The target was a response regulator from Geminicoccus, possibly a single domain of it, with the sequence: MVILVAEDDGLTALAIEMALRTDGHEVLGPTGLVEEALQLAQSRTPDLALVDLELADGGDGIQIARQLHRRYEIPLLFTSASAERARAHVDVAIGLLRKPYDPQLVPRVIAFLSRLAHGELVAAVPRPLELFDPPRGVAALA

The starting binder was a nanobody with the sequence: QVQLVESGGGLVQPGRSLRLSCAASGYVSPFASRAWYRQAPGKQRELVASIEDIYRIDYADSVKGRFTISRDNGKNTVYLQMNSLKPEDTAVYYCNVRREEYWGQGTQVTVSS

Folding the sequences together gives this model.
């Protein structure tokens, strides 16, 4: 799949990118800049976006998320240390990966979302994923 | 570069059922939105049912409880099961992928006694 990564912490961004590429995904970015994220999405429509809410100077993770959702209909997950901040914007994201999480688990989250998209029966949302409005019959089990 | 072909329309009596299918040719992201729209003569095209944000399903109020949208990504196909059909459901039904980006040619559904 094609995954847009909006993350400006170099070590975190590299770890996410390497985990995704190792599982056969293509990565757009990583980037912490609104205009670069939008340009990447315009030239190559991603299947999913991962958007960090704690972007540094010149970045605004909420603005990236709103533009990607409105202009390109890209489903997206927040990454954030603050679940409360992420839950304030459930209108533009389907869920959250709460920091700290192991970037090696990101491909597992994507595989779970793929199973949902294919109509597979799933029992529980895997860690570290939190869905804001989970489908009926899916429980948040550990 | 995606082509959508609807099928399953026809003439049926009120209270009967039909199942519409929409097959896509070419790549469609498994996460891309799918929808059914309809347009009756002299009316604007309206949303009937959608799957957005991977699994979020929504229906027009006029069809809730009677229609069911579903998909089979392995067959690159989206379905609309239409139960308890009424004359007011008479329209051309259109398949849509990626919110207004790709459209099918439409299939006629006529509900008449």
């Amino acid at each position: 799949m094609v995954i847009l990564v909006a993350e400006d912490d170099g070590l975190t961004a590299l770890a996410i990118e390497m985990a995704l590429r190792t599982d056969g995904h293509e990565v757009l970015g990583p980037t912490g800049l609104v205009e670069e994220a939008l340009q990447l999405a315009q030239s190559r429509t991603p299947d999913l976006a991962l958007v960090d809410l704690e972007l540094a100077d010149g970045g605004d993770g909420i603005q990236i998320a709103r533009q990607l959702h409105r202009r390109y209909e890209i489903p997206l997950l927040f990454t954030s240390a603050s679940a409360e901040r992420a839950r304030a914007h459930v209108d533009v994201a389907i869920g959250l990966l709460r920091k700290p999480y192991d970037p090696q688990l990101v491909p597992r989250v994507i595989a779970f979302l793929s199973r949902l998209a294919h109509g597979e029966l799933v029992a529980a949302v895997p860690r570290p994923l939190e869905l804001f409005d989970p489908p009926r019959g899916v429980a948040a089990l550990a | 570069q995606v082509q959508l072909v609807e099928s399953g329309g026809g003439l049926v009596q009120p209270g009967r059922s039909l199942r519409l299918s929409c097959a896509a040719s070419g790549y469609v992201s498994p996460f891309a939105s799918r929808a059914w729209y309809r347009q009756a003569p002299g009316k604007q095209r309206e949303l009937v049912a959608s799957i957005e944000d991977i699994y979020r399903i929504d229906y027009a109020d006029s069809v809730k409880g009677r229609f069911t949208i579903s998909r089979d990504n392995g067959k690159n196909t989206v379905y609309l099961q239409m139960n308890s059909l009424k004359p007011e459901d008479t329209a051309v039904y259109y398949c849509n992928v990626r919110r207004e980006e790709y459209w099918g040619q439409g299939t006629q559904v006529t509900v008449s006694s």

The site combined a largely hydrophobic patch (target Leu48, Pro75, Ile94, Leu113 and Ala117) with the acidic target residues Asp47, Glu73 and Asp133. In the starting design, binder Phe31 of CDR1 and Ile54 of CDR2 covered the patch, while binder Ser29 and Ser33 hydrogen-bonded to target Asp47 and Glu73, respectively. Numbering runs sequentially along each chain and follows no antibody scheme. All structures and outcomes described here were predicted by modelling, and none was checked by experiment. Every replacement was made in the binder, and each mutant was compared with the baseline, the best design up to that point.

The first mutant changed aspartate 53 to serine, isoleucine 54 to leucine and arginine 99 to serine. Asp53 had touched target Ile94, Ile54 had lain on the hydrophobic patch, and Arg99 in CDR3 had formed a salt bridge with target Glu73. The modelled interface improved, and the mutant became the baseline. Ser53 made a backbone-to-backbone hydrogen bond with target Glu73, Leu54 kept most of the packing, and Ser99 bonded to the backbone of target Arg71. Binder Arg56 also gained a bond to the backbone of target Val90. A better-seated CDR2 may have outweighed the lost salt bridge, although no single replacement could be credited.

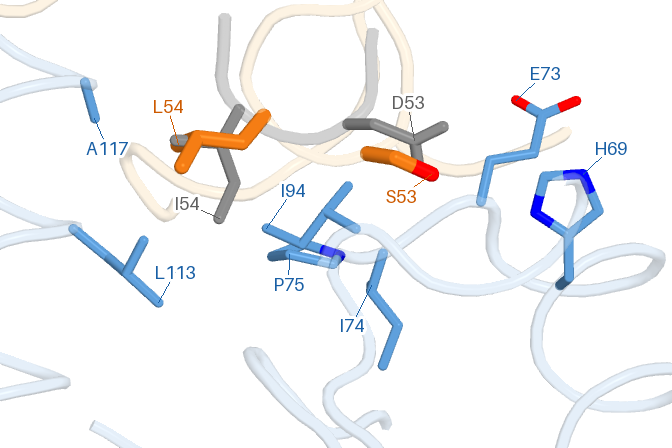
Isoleucine 54 to leucine and aspartate 53 to serine, with old side chains in gray, new ones in orange and target residues, including Glu73, Pro75 and Ile94, in blue. Throughout, dashed lines are the polar contacts of just the one model drawn; some don't hold up in repeat predictions, and the text doesn't count them.

The next mutant combined glutamate 52 to threonine, isoleucine 57 to glutamate and serine 99 to lysine. In CDR2, Glu52 had sat against the like-charged target Glu73 and Ile57 had lacked a stable partner, while Ser99 had bonded to target Arg71. The combination was predicted to be severely damaging. No reliable binding position emerged, so the contacts could not reveal the cause.

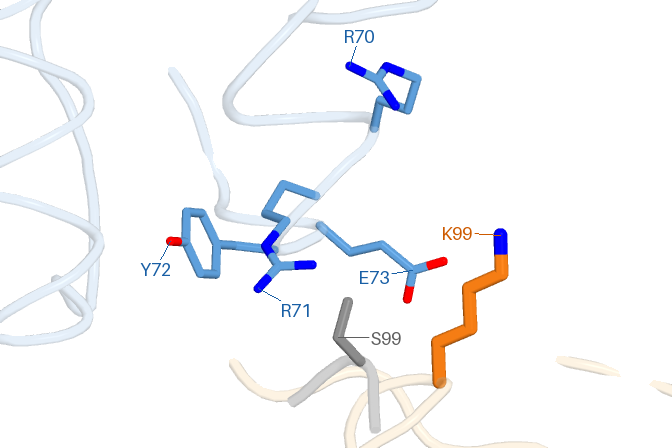
Serine 99 to lysine, beside target Arg70, Arg71, Tyr72 and Glu73.

Serine 29 to methionine, glutamate 52 to aspartate and serine 53 to isoleucine were made together. Ser29 had bonded to target Asp47, and the other two residues had met target Glu73. This mutant underperformed greatly in silico and could not be placed on the target with confidence. Exchanging two small polar residues for bulky hydrophobic ones may have disrupted hydrogen bonding at both points.

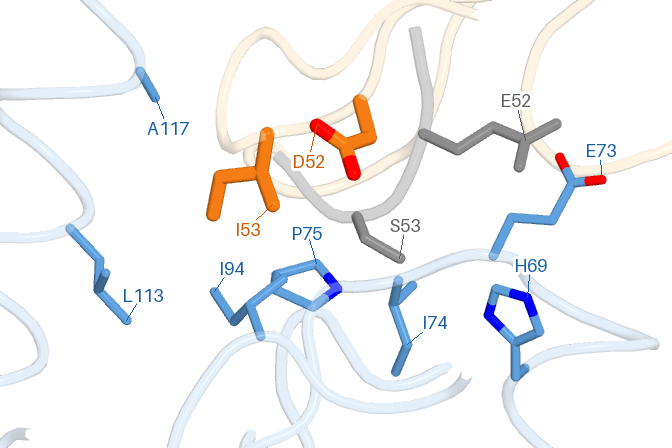
Serine 53 to isoleucine and glutamate 52 to aspartate, overlaid on the baseline pose near target His69, Glu73 and Pro75.

In CDR3, glutamate 100 to proline was paired with glutamate 101 to glutamine. Glu100 had made no consistent contact, and Glu101 had only grazed target Thr45. The modelled interface deteriorated. Pro100 reached target Thr45, and bonds formed to the backbone of target Ala117 and Asp133, but binder Ser33, Glu52 and Ser53 all lost interactions with target Glu73. The binder appeared to have shifted at the expense of that anchor.

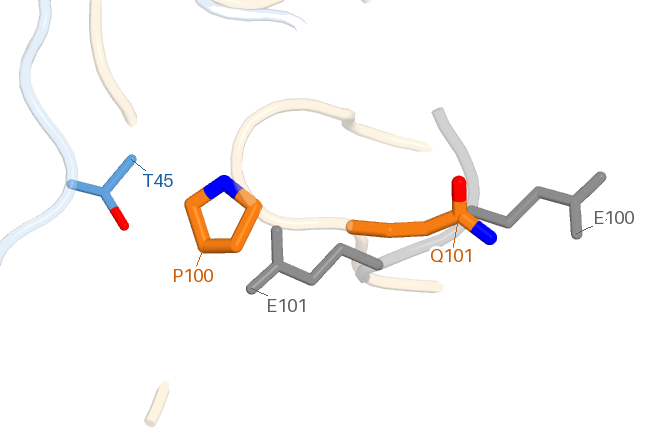
Glutamate 100 to proline and glutamate 101 to glutamine near target Thr45, with the baseline overlaid on the mutant's pose.

Serine 53 to phenylalanine and serine 99 to arginine replaced residues that had bonded to the backbone of target Glu73 and Arg71, respectively. The pair was predicted to impair binding. Phe53 packed broadly against target His69, Pro75 and Asp91 through Ile94, and Arg99 restored its salt bridge. However, the backbone bond at position 53 disappeared and binder Leu54 left target Pro75, suggesting that added contact did not compensate for a displaced CDR2.

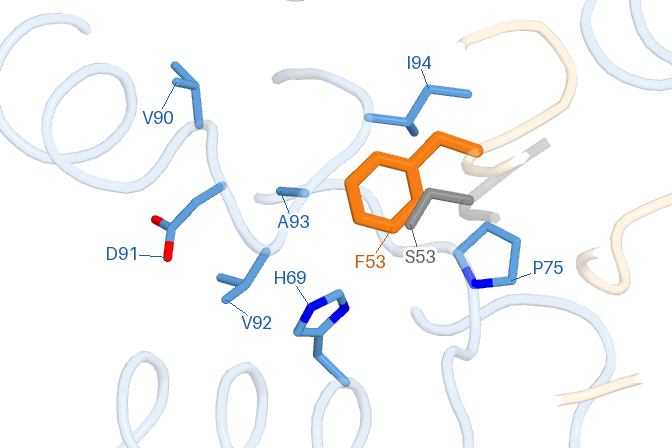
Serine 53 to phenylalanine, among target His69, Pro75 and Val90 through Ile94.

In CDR1, proline 30 to threonine accompanied serine 33 to glutamate. Pro30 had rested on target Met1 and His118, and Ser33 had bonded to target Glu73. The modelled interface deteriorated sharply, leaving no well-defined complex. A carboxylate facing target Glu73 would probably be repelled, and losing the proline may also have loosened the loop.

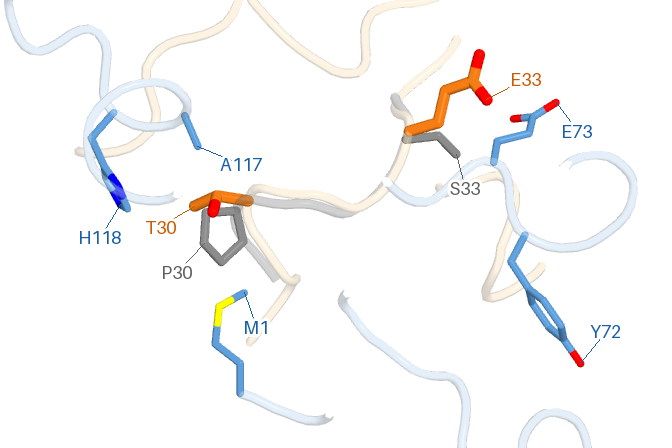
Proline 30 to threonine and serine 33 to glutamate, overlaid on the baseline pose near target Met1, Glu73 and His118.

Another mutant carried serine 53 to asparagine, arginine 98 to asparagine and serine 99 to arginine. The serines had bonded to the target backbone, and Arg98 had touched target Thr45. It underperformed by a wide margin in silico. Asn53 touched target Ile94 without making the backbone bond, Asn98 found no stable partner, and the bonds from binder Ser33 to target Glu73 and from binder Arg56 to target Val90 were lost. The Arg99 salt bridge returned but again seemed insufficient compensation.

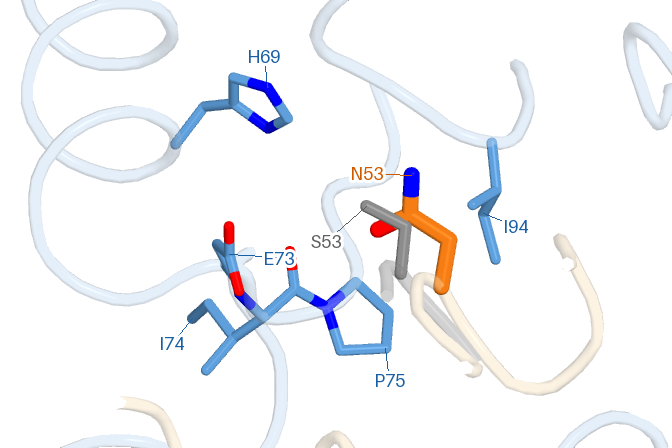
Serine 53 to asparagine, beside target His69, Glu73, Pro75 and Ile94.

Serine 53 to alanine was combined with tyrosine 55 to aspartate. Ser53 had paired with the backbone of target Glu73, while Tyr55 had lain against target Ile94, Pro134 and Pro135. These replacements were predicted to impair binding severely, and the binder's placement became uncertain. Aspartate would plausibly suit that nonpolar surface poorly, especially near target Asp133, although the alanine may have contributed.

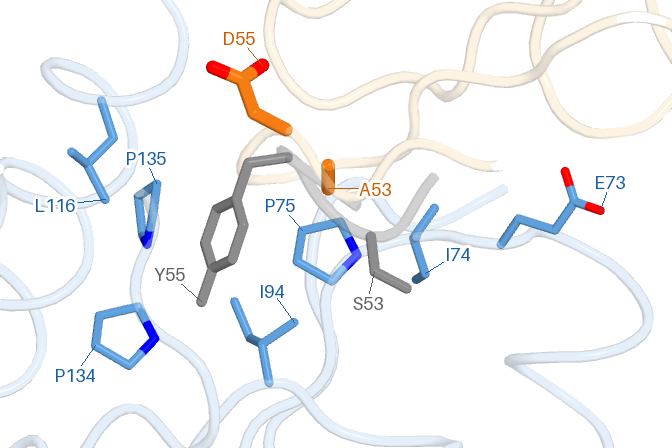
Tyrosine 55 to aspartate and serine 53 to alanine, overlaid on the baseline pose near target Glu73, Ile94, Pro134 and Pro135.

Serine 53 to methionine and leucine 54 to methionine altered the backbone partner of target Glu73 and its neighbour on the hydrophobic patch. The modelled interface deteriorated greatly. Met53 touched target His69 and Val92 through Ile94, and Met54 added target Leu116 to the leucine's contacts. Yet the backbone bond was absent, and binder Tyr55 and Arg56 no longer reached target Ile94. As with phenylalanine, bulk at position 53 may have crowded out neighbouring interactions.

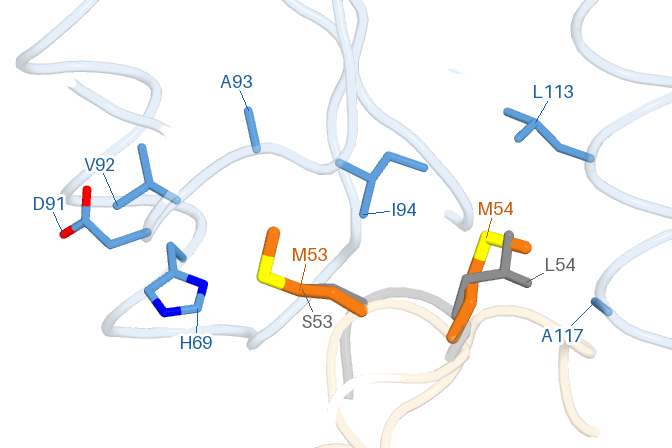
Serine 53 to methionine and leucine 54 to methionine, among target His69, Ile94, Leu113 and Ala117.

Serine 33 to proline came with arginine 56 to histidine. Ser33 had bonded to target Glu73, and Arg56 had lain on target Ile94 while bonding to the backbone of target Val90 and Ala93. The pair was predicted to be highly damaging and gave no dependable pose. Proline lacks the serine hydroxyl and histidine lacks the reach of arginine, so both sets of bonds may have been lost.

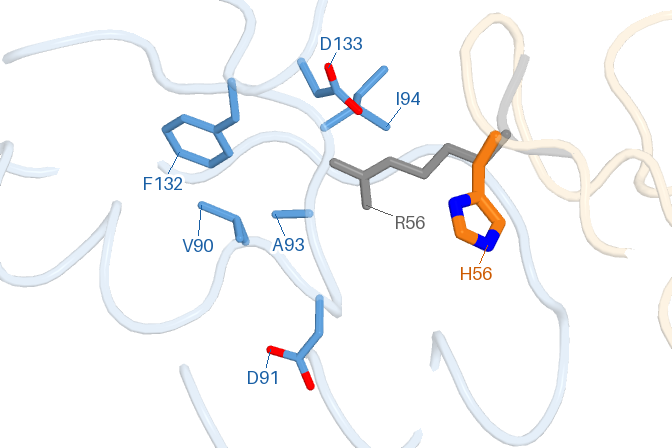
Arginine 56 to histidine, overlaid on the baseline pose near target Val90, Ala93, Ile94 and Asp133.

Phenylalanine 31 to proline, arginine 98 to glycine and glutamate 101 to phenylalanine followed. Phe31 had nestled among target Met1, Asp47, Leu48, Pro75, Leu113, Ser114 and Ala117, whereas the other two had reached only target Thr45. In silico, the mutant underperformed badly and adopted no clear orientation. Removing the ring from its pocket was a likely cause, though it was not tested alone.

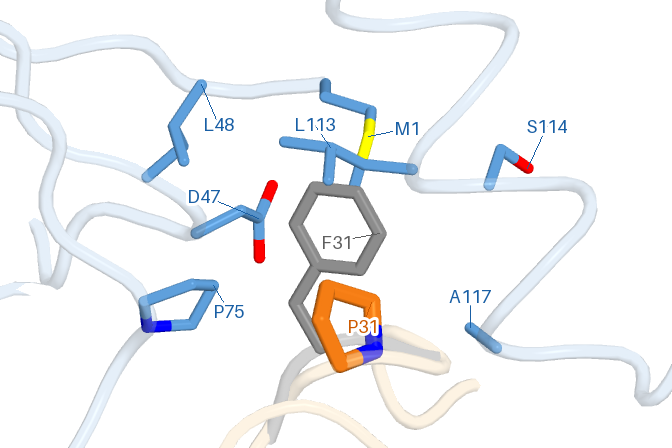
Phenylalanine 31 to proline, overlaid on the baseline pose among target Met1, Leu48, Pro75 and Leu113.

Arginine 34 to methionine was paired with glutamate 52 to tyrosine. Arg34 in CDR1 had made no lasting contact, and Glu52 had lain against target Glu73. The pair was predicted to be advantageous and was carried into the baseline. Tyr52 packed against target His69 and Glu73, while Met34 stayed out of contact. Binder Leu54 also reached target Ile94, and binder Tyr55 traded its contact with target Pro134 for a hydrogen bond to target Asp133. Replacing charge repulsion with aromatic packing probably helped, although an indirect effect of Met34 remained possible.

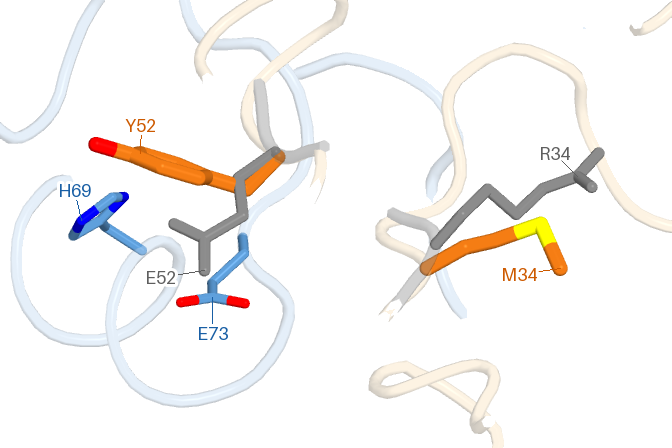
Glutamate 52 to tyrosine and arginine 34 to methionine, with target His69 and Glu73.

Phenylalanine 31 to tyrosine was then made with serine 99 to phenylalanine. Phe31 had filled its pocket, and Ser99 by now only brushed target Thr45. The modelled interface deteriorated steeply, and no trustworthy arrangement was found. The pocket may have had no room for a hydroxyl, or the new ring in CDR3 may have interfered.

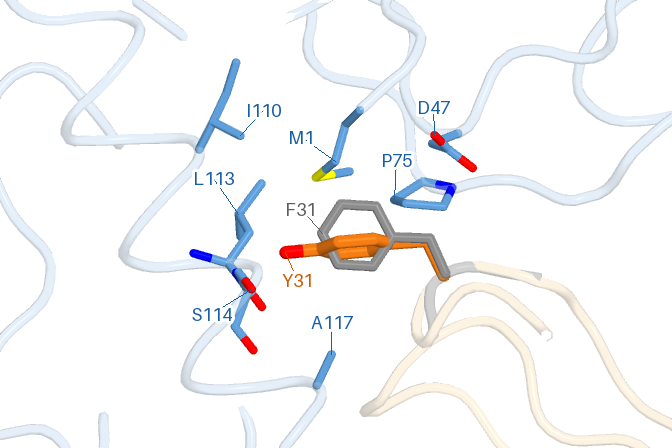
Phenylalanine 31 to tyrosine, overlaid on the baseline pose among target Pro75, Ile110, Leu113 and Ser114.

A further mutant combined serine 33 to proline, serine 53 to arginine and tyrosine 55 to proline. Both serines had bonded to target Glu73, and Tyr55 had contacted target Ile94, Asp133 and Pro135. The set was predicted to impair binding greatly, and the complex was poorly defined. Two prolines and a long side chain at position 53 could have distorted both loops.

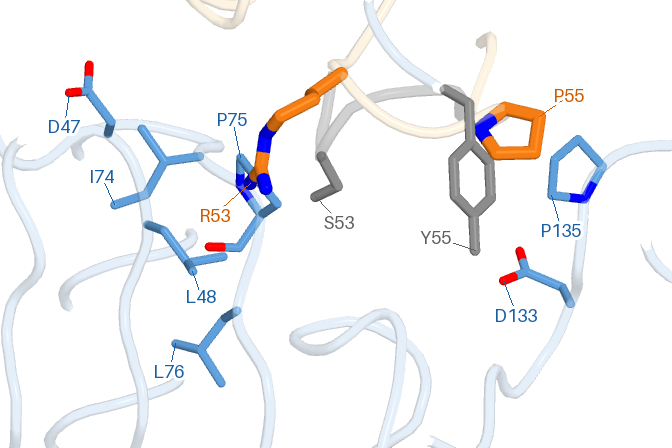
Serine 53 to arginine and tyrosine 55 to proline, overlaid on the baseline pose near target Asp47, Pro75, Asp133 and Pro135.

Aspartate 58 to asparagine in CDR2 and glutamate 100 to proline in CDR3 changed two residues without stable target contacts. This mutant outperformed the baseline in silico and took its place. Neither new residue engaged the target, so the contacts did not explain the gain, although less negative charge may have suited the acidic site. Pro100 had earlier appeared in a poorer mutant, with a different partner and baseline, and its own contribution remained unresolved.

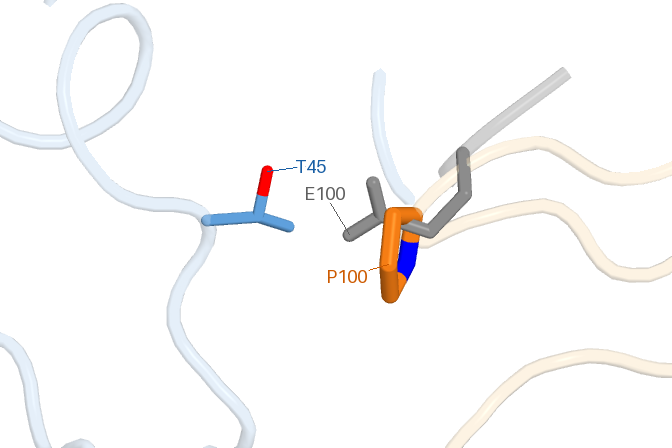
Glutamate 100 to proline, with target Thr45.

Leucine 54 to isoleucine was combined with arginine 56 to valine. Leu54 had covered target Pro75, Ile94, Leu113 and Ala117, and Arg56 had by now added a salt bridge with target Asp133 to its backbone bonds. The pair was predicted to be very damaging, with no convincing binding position. Because the starting design had accommodated Ile54, the likelier cause was valine's inability to make the arginine's polar contacts.

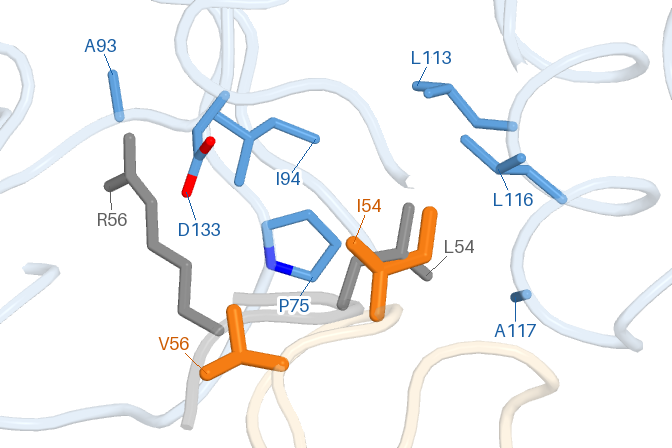
Leucine 54 to isoleucine and arginine 56 to valine, overlaid on the baseline pose near target Pro75, Ala93, Ile94 and Asp133.

The best design therefore carried Met34, Tyr52, Ser53, Leu54, Asn58, Ser99 and Pro100. It far outperformed the starting nanobody in silico and had a confidently predicted interface. Its sequence was: QVQLVESGGGLVQPGRSLRLSCAASGYVSPFASMAWYRQAPGKQRELVASIYSLYRINYADSVKGRFTISRDNGKNTVYLQMNSLKPEDTAVYYCNVRSPEYWGQGTQVTVSS

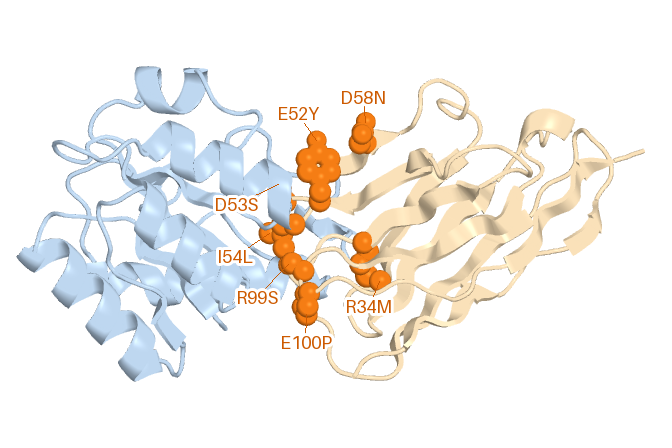
The final complex, with the target in pale blue, the binder in pale orange and side chains that differ from the start as orange spheres.

Overall, the predictions favored an interface carried by CDR1 and CDR2, although every preference was inferred from replacements made in combination. The hydrophobic patch was best served by a plain aromatic ring at binder position 31 and an aliphatic side chain such as leucine at 54. Target Glu73 was best surrounded by a small hydrogen-bond donor at binder position 33, an uncharged aromatic at 52 and a serine at 53 that let the two backbones pair. Binder Tyr55 and Arg56 secured the region around target Ile94 and Asp133, supplying a ring for packing and a long cationic donor, while binder Ser29 held target Asp47. The predictions argued against acidic side chains facing the target's carboxylates, prolines at binder positions 31, 33 and 55, a shorter side chain at 56 and bulk at 53, even where that bulk added contacts.